Engineer: The target is an Actinomycetes DNA-binding protein of the MmcQ/YjbR family: MAVTYAQVREWVLALPGTREVMVEQWGHPTLRVGDKMIAGGAPDSPTMSVKATREEQAELIAGAPQTYAVADYVGRYGWVRVDLASADPEELHQVVVEAWRRTAPKRLVKEYESGQH

The starting antibody Fv, numbered sequentially along each chain, is: VH: EVQLVESGGGLVQPGGSLRLSCAASGFTISDYFMNWVRQAPGKGLEWVGEIAPKFMESTTHYAESVKGRFTISRDDSKNSLYLQMNSLKTEDTAVYYCARLFSSSWNRKFKRLLKAPWGQGTTVTVSS VL: DIVMTQTPLSLSVTPGQPASISCKSSQSLQVSPDVNFLNWVLQKPGQSPQRLIYEGSNRDSGVPDRFSGSGSGTDFTLKISRVEAEDVGVYYCMQLLEDDTFGQGTKLEIK

Computed backbone of the complex, before any changes:
Amino acid sequence: MAVTYAQVREWVLALPGTREVMVEQWGHPTLRVGDKMIAGGAPDSPTMSVKATREEQAELIAGAPQTYAVADYVGRYGWVRVDLASADPEELHQVVVEAWRRTAPKRLVKEYESGQH
Amino acid sequence: EVQLVESGGGLVQPGGSLRLSCAASGFTISDYFMNWVRQAPGKGLEWVGEIAPKFMESTTHYAESVKGRFTISRDDSKNSLYLQMNSLKTEDTAVYYCARLFSSSWNRKFKRLLKAPWGQGTTVTVSS
Amino acid sequence: DIVMTQTPLSLSVTPGQPASISCKSSQSLQVSPDVNFLNWVLQKPGQSPQRLIYEGSNRDSGVPDRFSGSGSGTDFTLKISRVEAEDVGVYYCMQLLEDDTFGQGTKLEIK
Repeated sequence: MAVTYAQVREWVLALPGTREVMVEQWGHPTLRVGDKMIAGGAPDSPTMSVKATREEQAELIAGAPQTYAVADYVGRYGWVRVDLASADPEELHQVVVEAWRRTAPKRLVKEYESGQH
Repeated sequence: EVQLVESGGGLVQPGGSLRLSCAASGFTISDYFMNWVRQAPGKGLEWVGEIAPKFMESTTHYAESVKGRFTISRDDSKNSLYLQMNSLKTEDTAVYYCARLFSSSWNRKFKRLLKAPWGQGTTVTVSS
Repeated sequence: DIVMTQTPLSLSVTPGQPASISCKSSQSLQVSPDVNFLNWVLQKPGQSPQRLIYEGSNRDSGVPDRFSGSGSGTDFTLKISRVEAEDVGVYYCMQLLEDDTFGQGTKLEIK
């Protein structure tokens, strides 16, 4: 099954402290933990951008260059652009969870990880 | 009306410091990437650095030629951008512009032509 | 580091004639089939720079339709179908993918 914006949104909103916020000046929503952005894109776009590190970005691109690329405008901060149609759902889900883990307040991460027992 | 106005330029000796200001009006500066670009006398444009929107953690990025010496900051309550320049060199002599260079939108249907304002520039001269 | 190379560096054109400016990048600027992170900027004499073309081929508001941007990947062109006296200035390409670097500039003059 191809990944969609709705699927990524669902994954993000299942994580503690997350929300979807429309940015009117950009004309599309953003997915955030608190006030910090971790993913975004237009809901009907074939691509989304997801926060990562420069090291993670390079690894993803090397492993699946048809799927991952340097993100628009923010790629220099380690963000990846994802072709949703070609993305492996399990891999992308993990990328999203790592974006959240890296960005969320440490207490929320501890609570989440405790609850995964 | 979207507008940017730079100030704070002047004459300074090598090794000195100077702080440039950029007052924005007509838009909320913290919602956009904001940039400093400079132009040495008789030369082309050189990107100096940027600061990301507040919801992208206001992360900064710099050209190699100024990294470690220049710092970009933003005061959201004054809707203003700053460039702190330390350890100035004669090579830093230029007109300095603040600019909003791109829209940051990922939405093709909302890929609107946003204005891309540049200020009028402020002159920095680094000379003995 | 992405290097932007413009040719020619200077252009002298008879009014009413076409002009063409090439910009080449050391890396692809194409981020999707229709989107390239390449802008064209004009600095008229004594003025601040002003954006003409964004994302490879889109004209800014108020830019005459005699200006057009084309190309993709590493090779881009700005064309002026009929040069007018008001078009005098220095034209820069710039990339927005990493570190926002500019080409050297192309000075357009009327002969």

Analyst: Every structure and binding effect here is predicted by computation, not measured.

Engineer: Is complex formation favoured or disfavoured by heavy-chain S103G?

Analyst: Strongly disfavoured, in the prediction. This CDR-H3 serine only grazes target Y73, and the variant has no reliable pose, so contacts explain little. Glycine may make the loop too flexible.

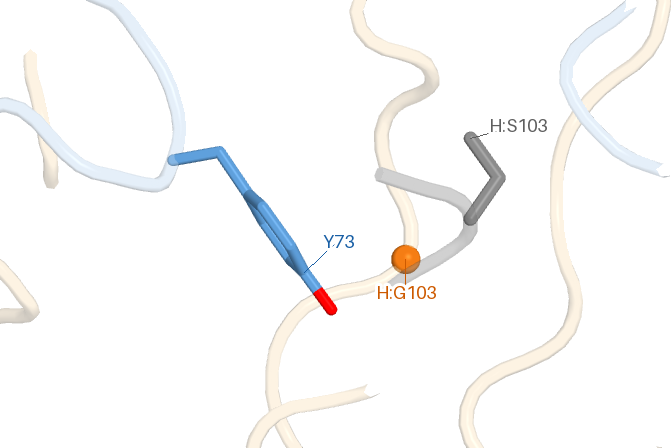
Heavy-chain S103G beside target Y73, with the old side chain gray, the new one orange and target residues blue. Here and below, any dashes link polar atoms that lie close in one sampled model; the description keeps to bonds found in a majority of the models.

Engineer: What is the expected affinity change for heavy-chain D31S with Y32R?

Analyst: A large decrease. In CDR-H1, D31 brushes target W26 and Y32 rests against target Q25. The pair removes an acid and a ring while adding positive charge, and no dependable pose results. Neither change can be blamed alone.

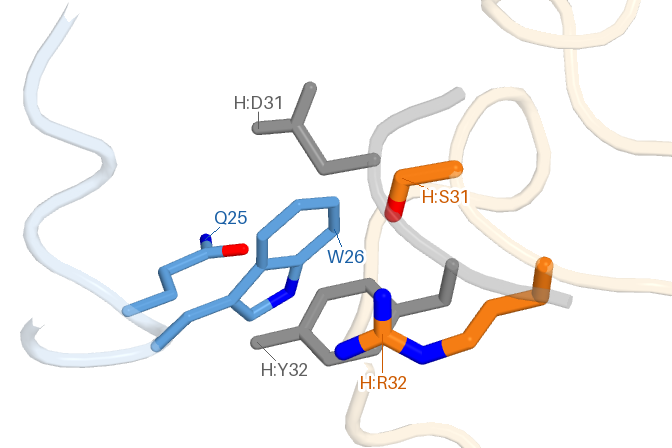
Heavy-chain D31S and Y32R with target Q25 and W26.

Engineer: Is heavy-chain E57D enhancing, neutral or detrimental?

Analyst: Neutral for predicted affinity. The CDR-H2 glutamate lies against target K36, and the shorter aspartate forms a salt bridge with it. Either acid seems to suit that lysine, and E57 stays.

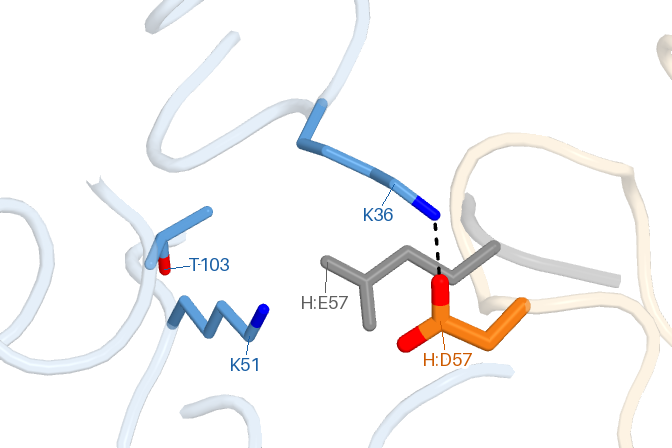
Heavy-chain E57D with target K36, K51 and T103.

Engineer: Does heavy-chain D31T favour or disfavour the complex?

Analyst: It is predicted to disfavour it strongly. The variant cannot be placed reliably, which the aspartate's faint contact with target W26 hardly explains. Both variants lacking D31 fare badly, so its charge or shape may matter.

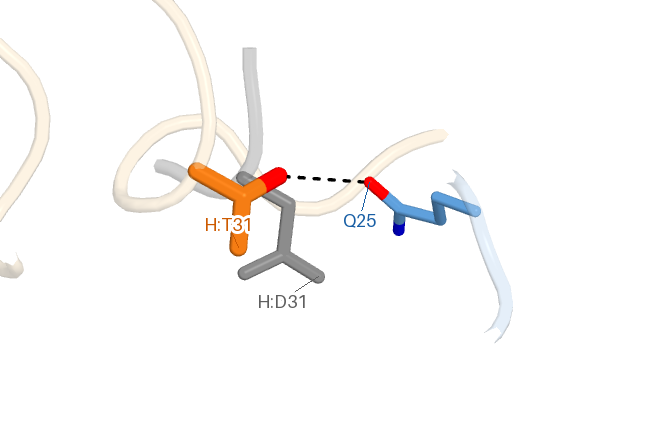
Heavy-chain D31T with target Q25.

Engineer: What should happen to affinity with heavy-chain N107W?

Analyst: No change to speak of is expected. The CDR-H3 asparagine hydrogen-bonds to the target's G27 backbone and touches its H28 and A42. Tryptophan covers more of the target, including W26, M37 and M48, but heavy-chain S105 and W106 lose hydrogen bonds to target W26 and H28. Gains and losses may cancel, and N107 stays.

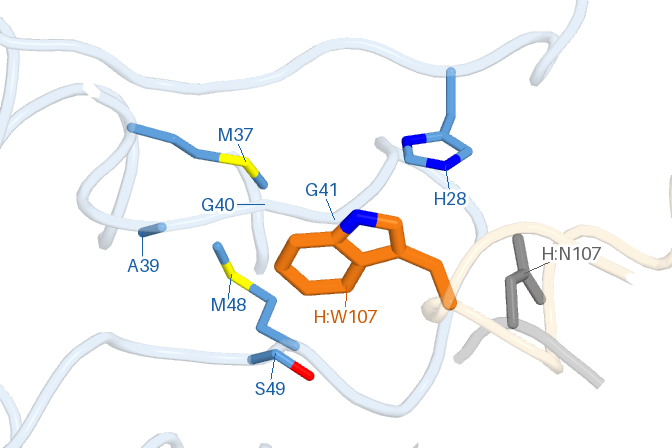
Heavy-chain N107W with target H28, M37, M48 and S49, the old binder overlaid on the new pose.

Engineer: How would you classify heavy-chain W106L?

Analyst: Detrimental to modelled affinity. This CDR-H3 tryptophan sits among target H28, M37, G40, S49, V74 and W79, and hydrogen-bonds to the target's D72 backbone. Leucine gives no trustworthy pose. It cannot donate that bond and probably fills the space poorly.

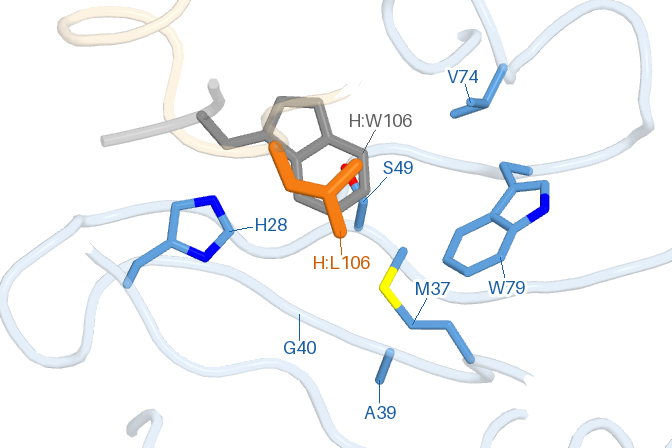
Heavy-chain W106L with target H28, M37, V74 and W79.

Engineer: Is binding favoured or disfavoured by heavy-chain F102V?

Analyst: Disfavoured, as computed. The CDR-H3 phenylalanine leans on target Y73. Valine may be too short to reach that ring, though the variant's pose is uncertain.

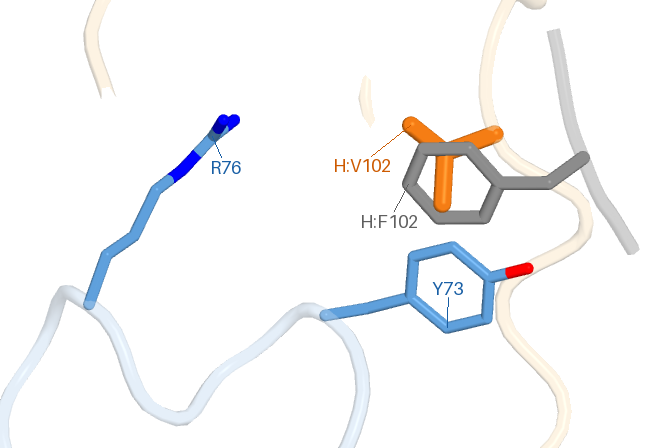
Heavy-chain F102V with target Y73 and R76.

Engineer: What is the expected affinity change for heavy-chain F55S?

Analyst: A large decrease. The CDR-H2 phenylalanine lies against target W26 and M37, while serine yields no convincing pose. A tiny polar side chain may offer this nonpolar patch too little.

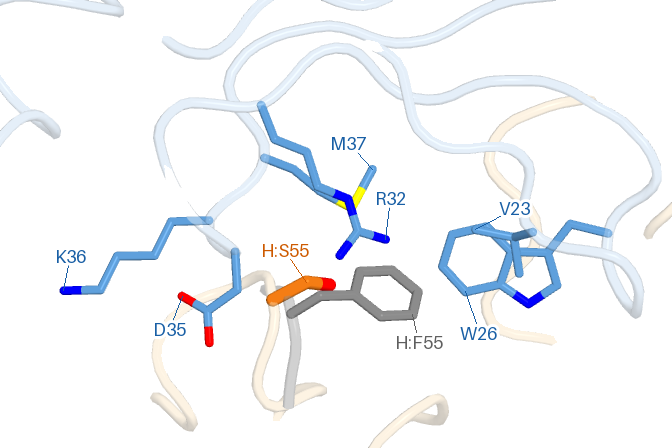
Heavy-chain F55S with target V23, W26, R32 and M37.

Engineer: Are heavy-chain E50Y and M56W together enhancing, neutral or detrimental?

Analyst: Severely detrimental, by prediction. In CDR-H2, E50 forms a salt bridge with target R76 and a hydrogen bond with target Y77, while M56 nestles against target V74 and W79. No reliable pose remains. Lost charge pairing or crowding could be responsible, and this trial cannot separate them.

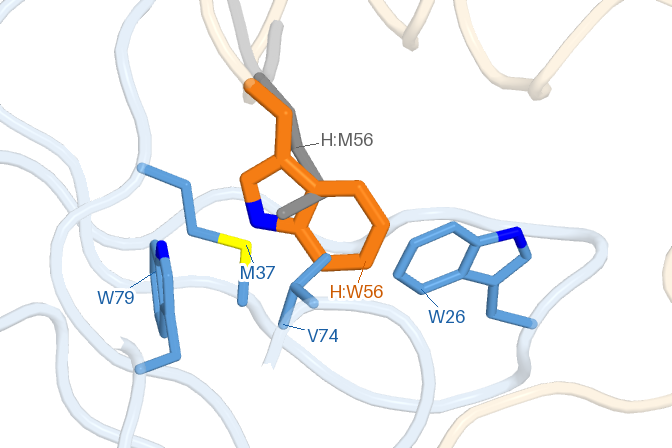
Heavy-chain M56W with target W26, M37, V74 and W79.

Engineer: Is complex formation favoured or disfavoured by light-chain F37L?

Analyst: Strongly favoured in the prediction, making this the best design so far. The CDR-L1 phenylalanine touches target D72, whereas leucine meets both D72 and Y73. Light-chain E55 and L96 also reach target Y73, and the backbone of heavy-chain D31 gains a hydrogen bond to target W26. Leucine's shape may let the surfaces settle closer.

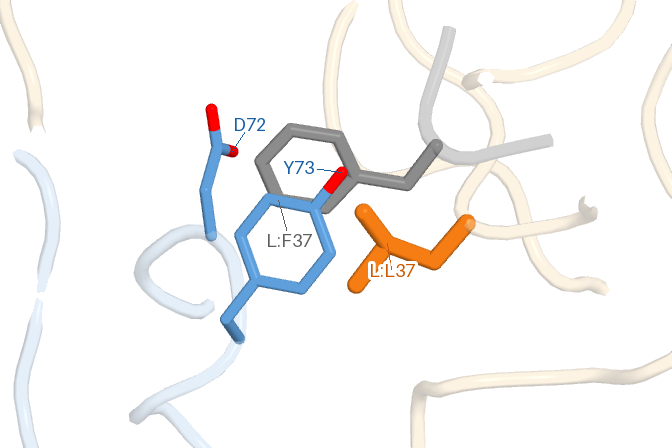
Light-chain F37L with target D72 and Y73.

Engineer: From that design, what affinity change is expected for light-chain L37I?

Analyst: A decrease, so leucine stays. Isoleucine keeps contact with target Y73 but loses D72. New contacts appear elsewhere, yet heavy-chain D31, S104 and S105 lose interactions with target W26. Branching nearer the backbone may shift the fit.

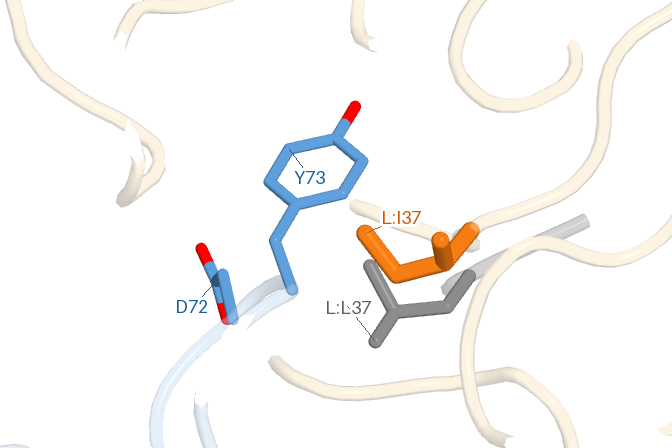
Light-chain L37I with target D72 and Y73.

Engineer: How would you classify heavy-chain K109N?

Analyst: Highly detrimental to predicted affinity. The CDR-H3 lysine has no lasting target contact, while asparagine hydrogen-bonds to target S45 and T47. However, heavy-chain S104 and S105 lose interactions with target W26, and heavy-chain E57 loses the salt bridge it makes to target K36 in the best design so far. The new bonds may draw the loop out of position.

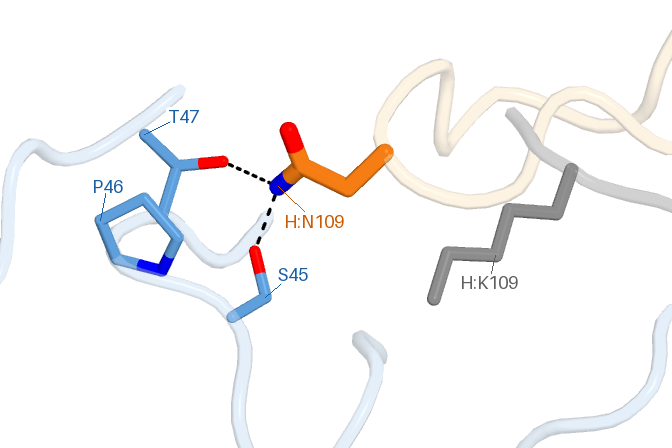
Heavy-chain K109N with target S45, P46 and T47, the old binder overlaid on the new pose.

Engineer: Does heavy-chain F55T favour or disfavour the complex?

Analyst: Neither, as modelled, and F55 stays. Threonine gives up the ring's contacts with target W26 and R32, but keeps the packing and backbone hydrogen bond with target M37. The ring thus appears dispensable here. Threonine's methyl group may supply what serine lacks, although the serine variant also lacks light-chain F37L.

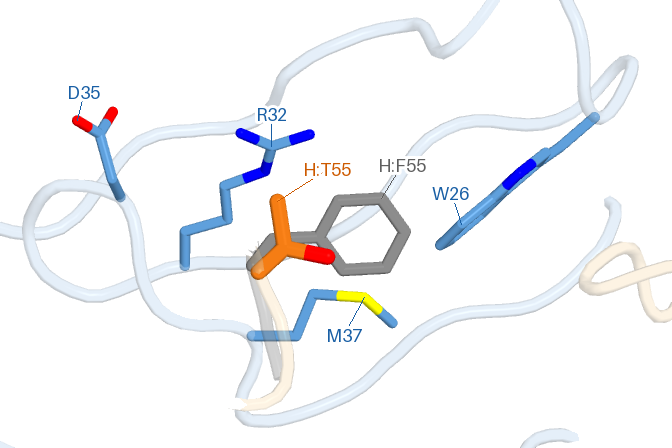
Heavy-chain F55T with target W26, R32, D35 and M37.

Engineer: What is the expected affinity change for heavy-chain K111R with light-chain D100P?

Analyst: An increase, and both changes join the best design so far. In CDR-H3, arginine keeps lysine's salt bridge to target D72 and adds contact with target Y73, plausibly because its flat charged group suits a ring. Heavy-chain R108 also gains a bridge to target D72. In CDR-L3, proline gives up aspartate's bridge to target R76 and only skims that residue. Neither change can take the credit alone.

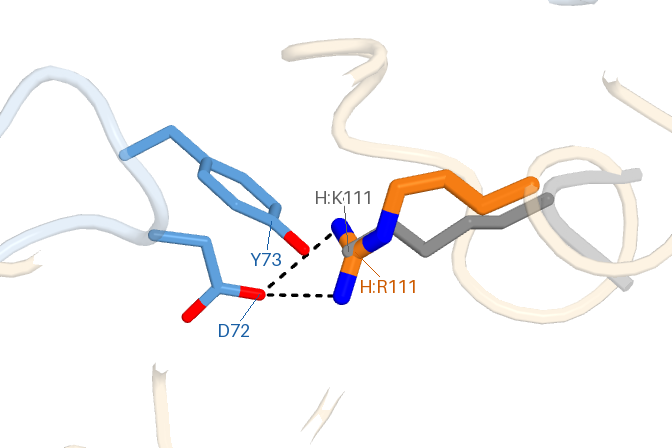
Heavy-chain K111R with target D72 and Y73.

Engineer: Is heavy-chain S104Y with light-chain S32L enhancing, neutral or detrimental?

Analyst: Detrimental, as computed. The CDR-H3 serine touches target W26; tyrosine adds a backbone hydrogen bond there and reaches target M37 and V74. In CDR-L1, leucine rests on target R81, which serine only grazes. But heavy-chain T28 and D31 lose hydrogen bonds to target Q25 and W26, perhaps offsetting the added packing.

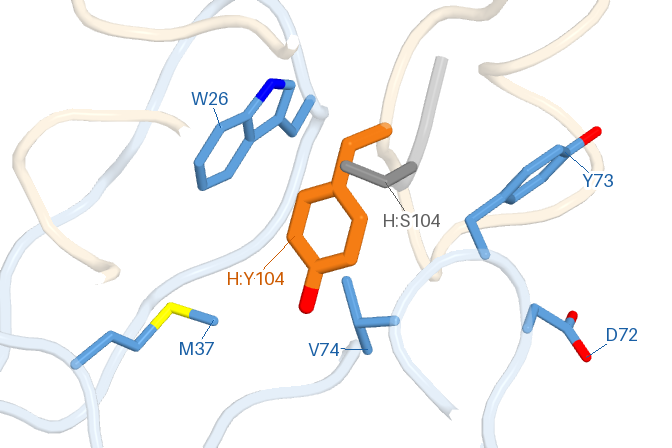
Heavy-chain S104Y with target W26, M37, Y73 and V74.

Engineer: Is binding favoured or disfavoured by heavy-chain S104F?

Analyst: Neither; predicted binding is about the same. Phenylalanine keeps serine's contact with target W26, adds a backbone hydrogen bond to it and reaches target Y73 and V74. The same CDR-H1 bonds disappear as in the tyrosine variant, suggesting an even trade. That variant's decline may therefore involve its hydroxyl or light-chain S32L.

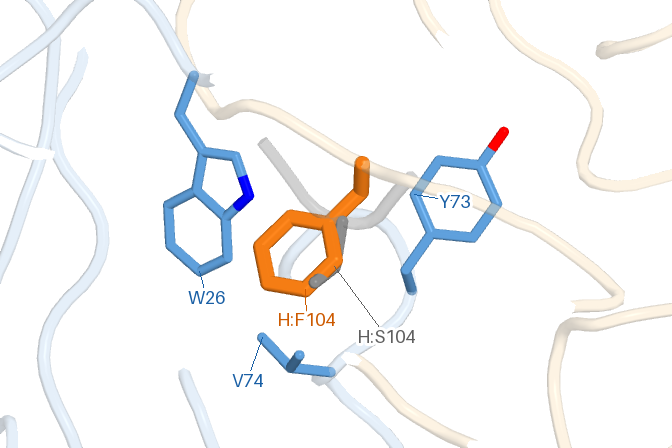
Heavy-chain S104F with target W26, Y73 and V74.

Engineer: Which design is best overall?

Analyst: The one carrying heavy-chain K111R and light-chain F37L and D100P. It is predicted to bind far better than the start, with a confidently modelled interface: VH: EVQLVESGGGLVQPGGSLRLSCAASGFTISDYFMNWVRQAPGKGLEWVGEIAPKFMESTTHYAESVKGRFTISRDDSKNSLYLQMNSLKTEDTAVYYCARLFSSSWNRKFRRLLKAPWGQGTTVTVSS VL: DIVMTQTPLSLSVTPGQPASISCKSSQSLQVSPDVNLLNWVLQKPGQSPQRLIYEGSNRDSGVPDRFSGSGSGTDFTLKISRVEAEDVGVYYCMQLLEDPTFGQGTKLEIK

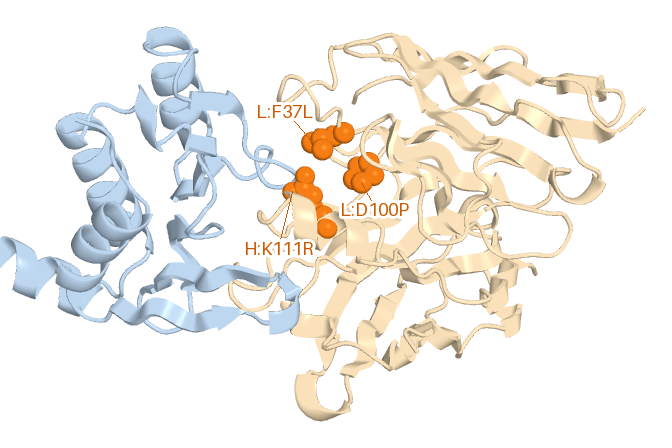
The final complex, with the target pale blue, the binder pale orange and side chains that differ from the start as orange spheres.

Engineer: What does this target want from a binder?

Analyst: The predictions favour tryptophan at heavy-chain 106, among target H28, M37, V74 and W79. Around target D72 and Y73, they favour leucine at light-chain 37, phenylalanine at heavy-chain 102 and arginine at heavy-chain 111, the last assessed only alongside light-chain P100.

On the heavy chain, they also favour keeping D31 and Y32 by target Q25 and W26, E50 by target R76, and M56 by target V74 and W79, though of these only D31 is changed alone. Heavy-chain 57 accepts either acid, and 55 accepts phenylalanine or threonine.

They argue against heavy-chain glycine at 103, serine at 55 and asparagine at 109, and against shrinking the heavy-chain aromatics at 102 and 106. Extra contacts bring no predicted gain in the variants that give up existing hydrogen bonds to the target's stretch from Q25 to H28.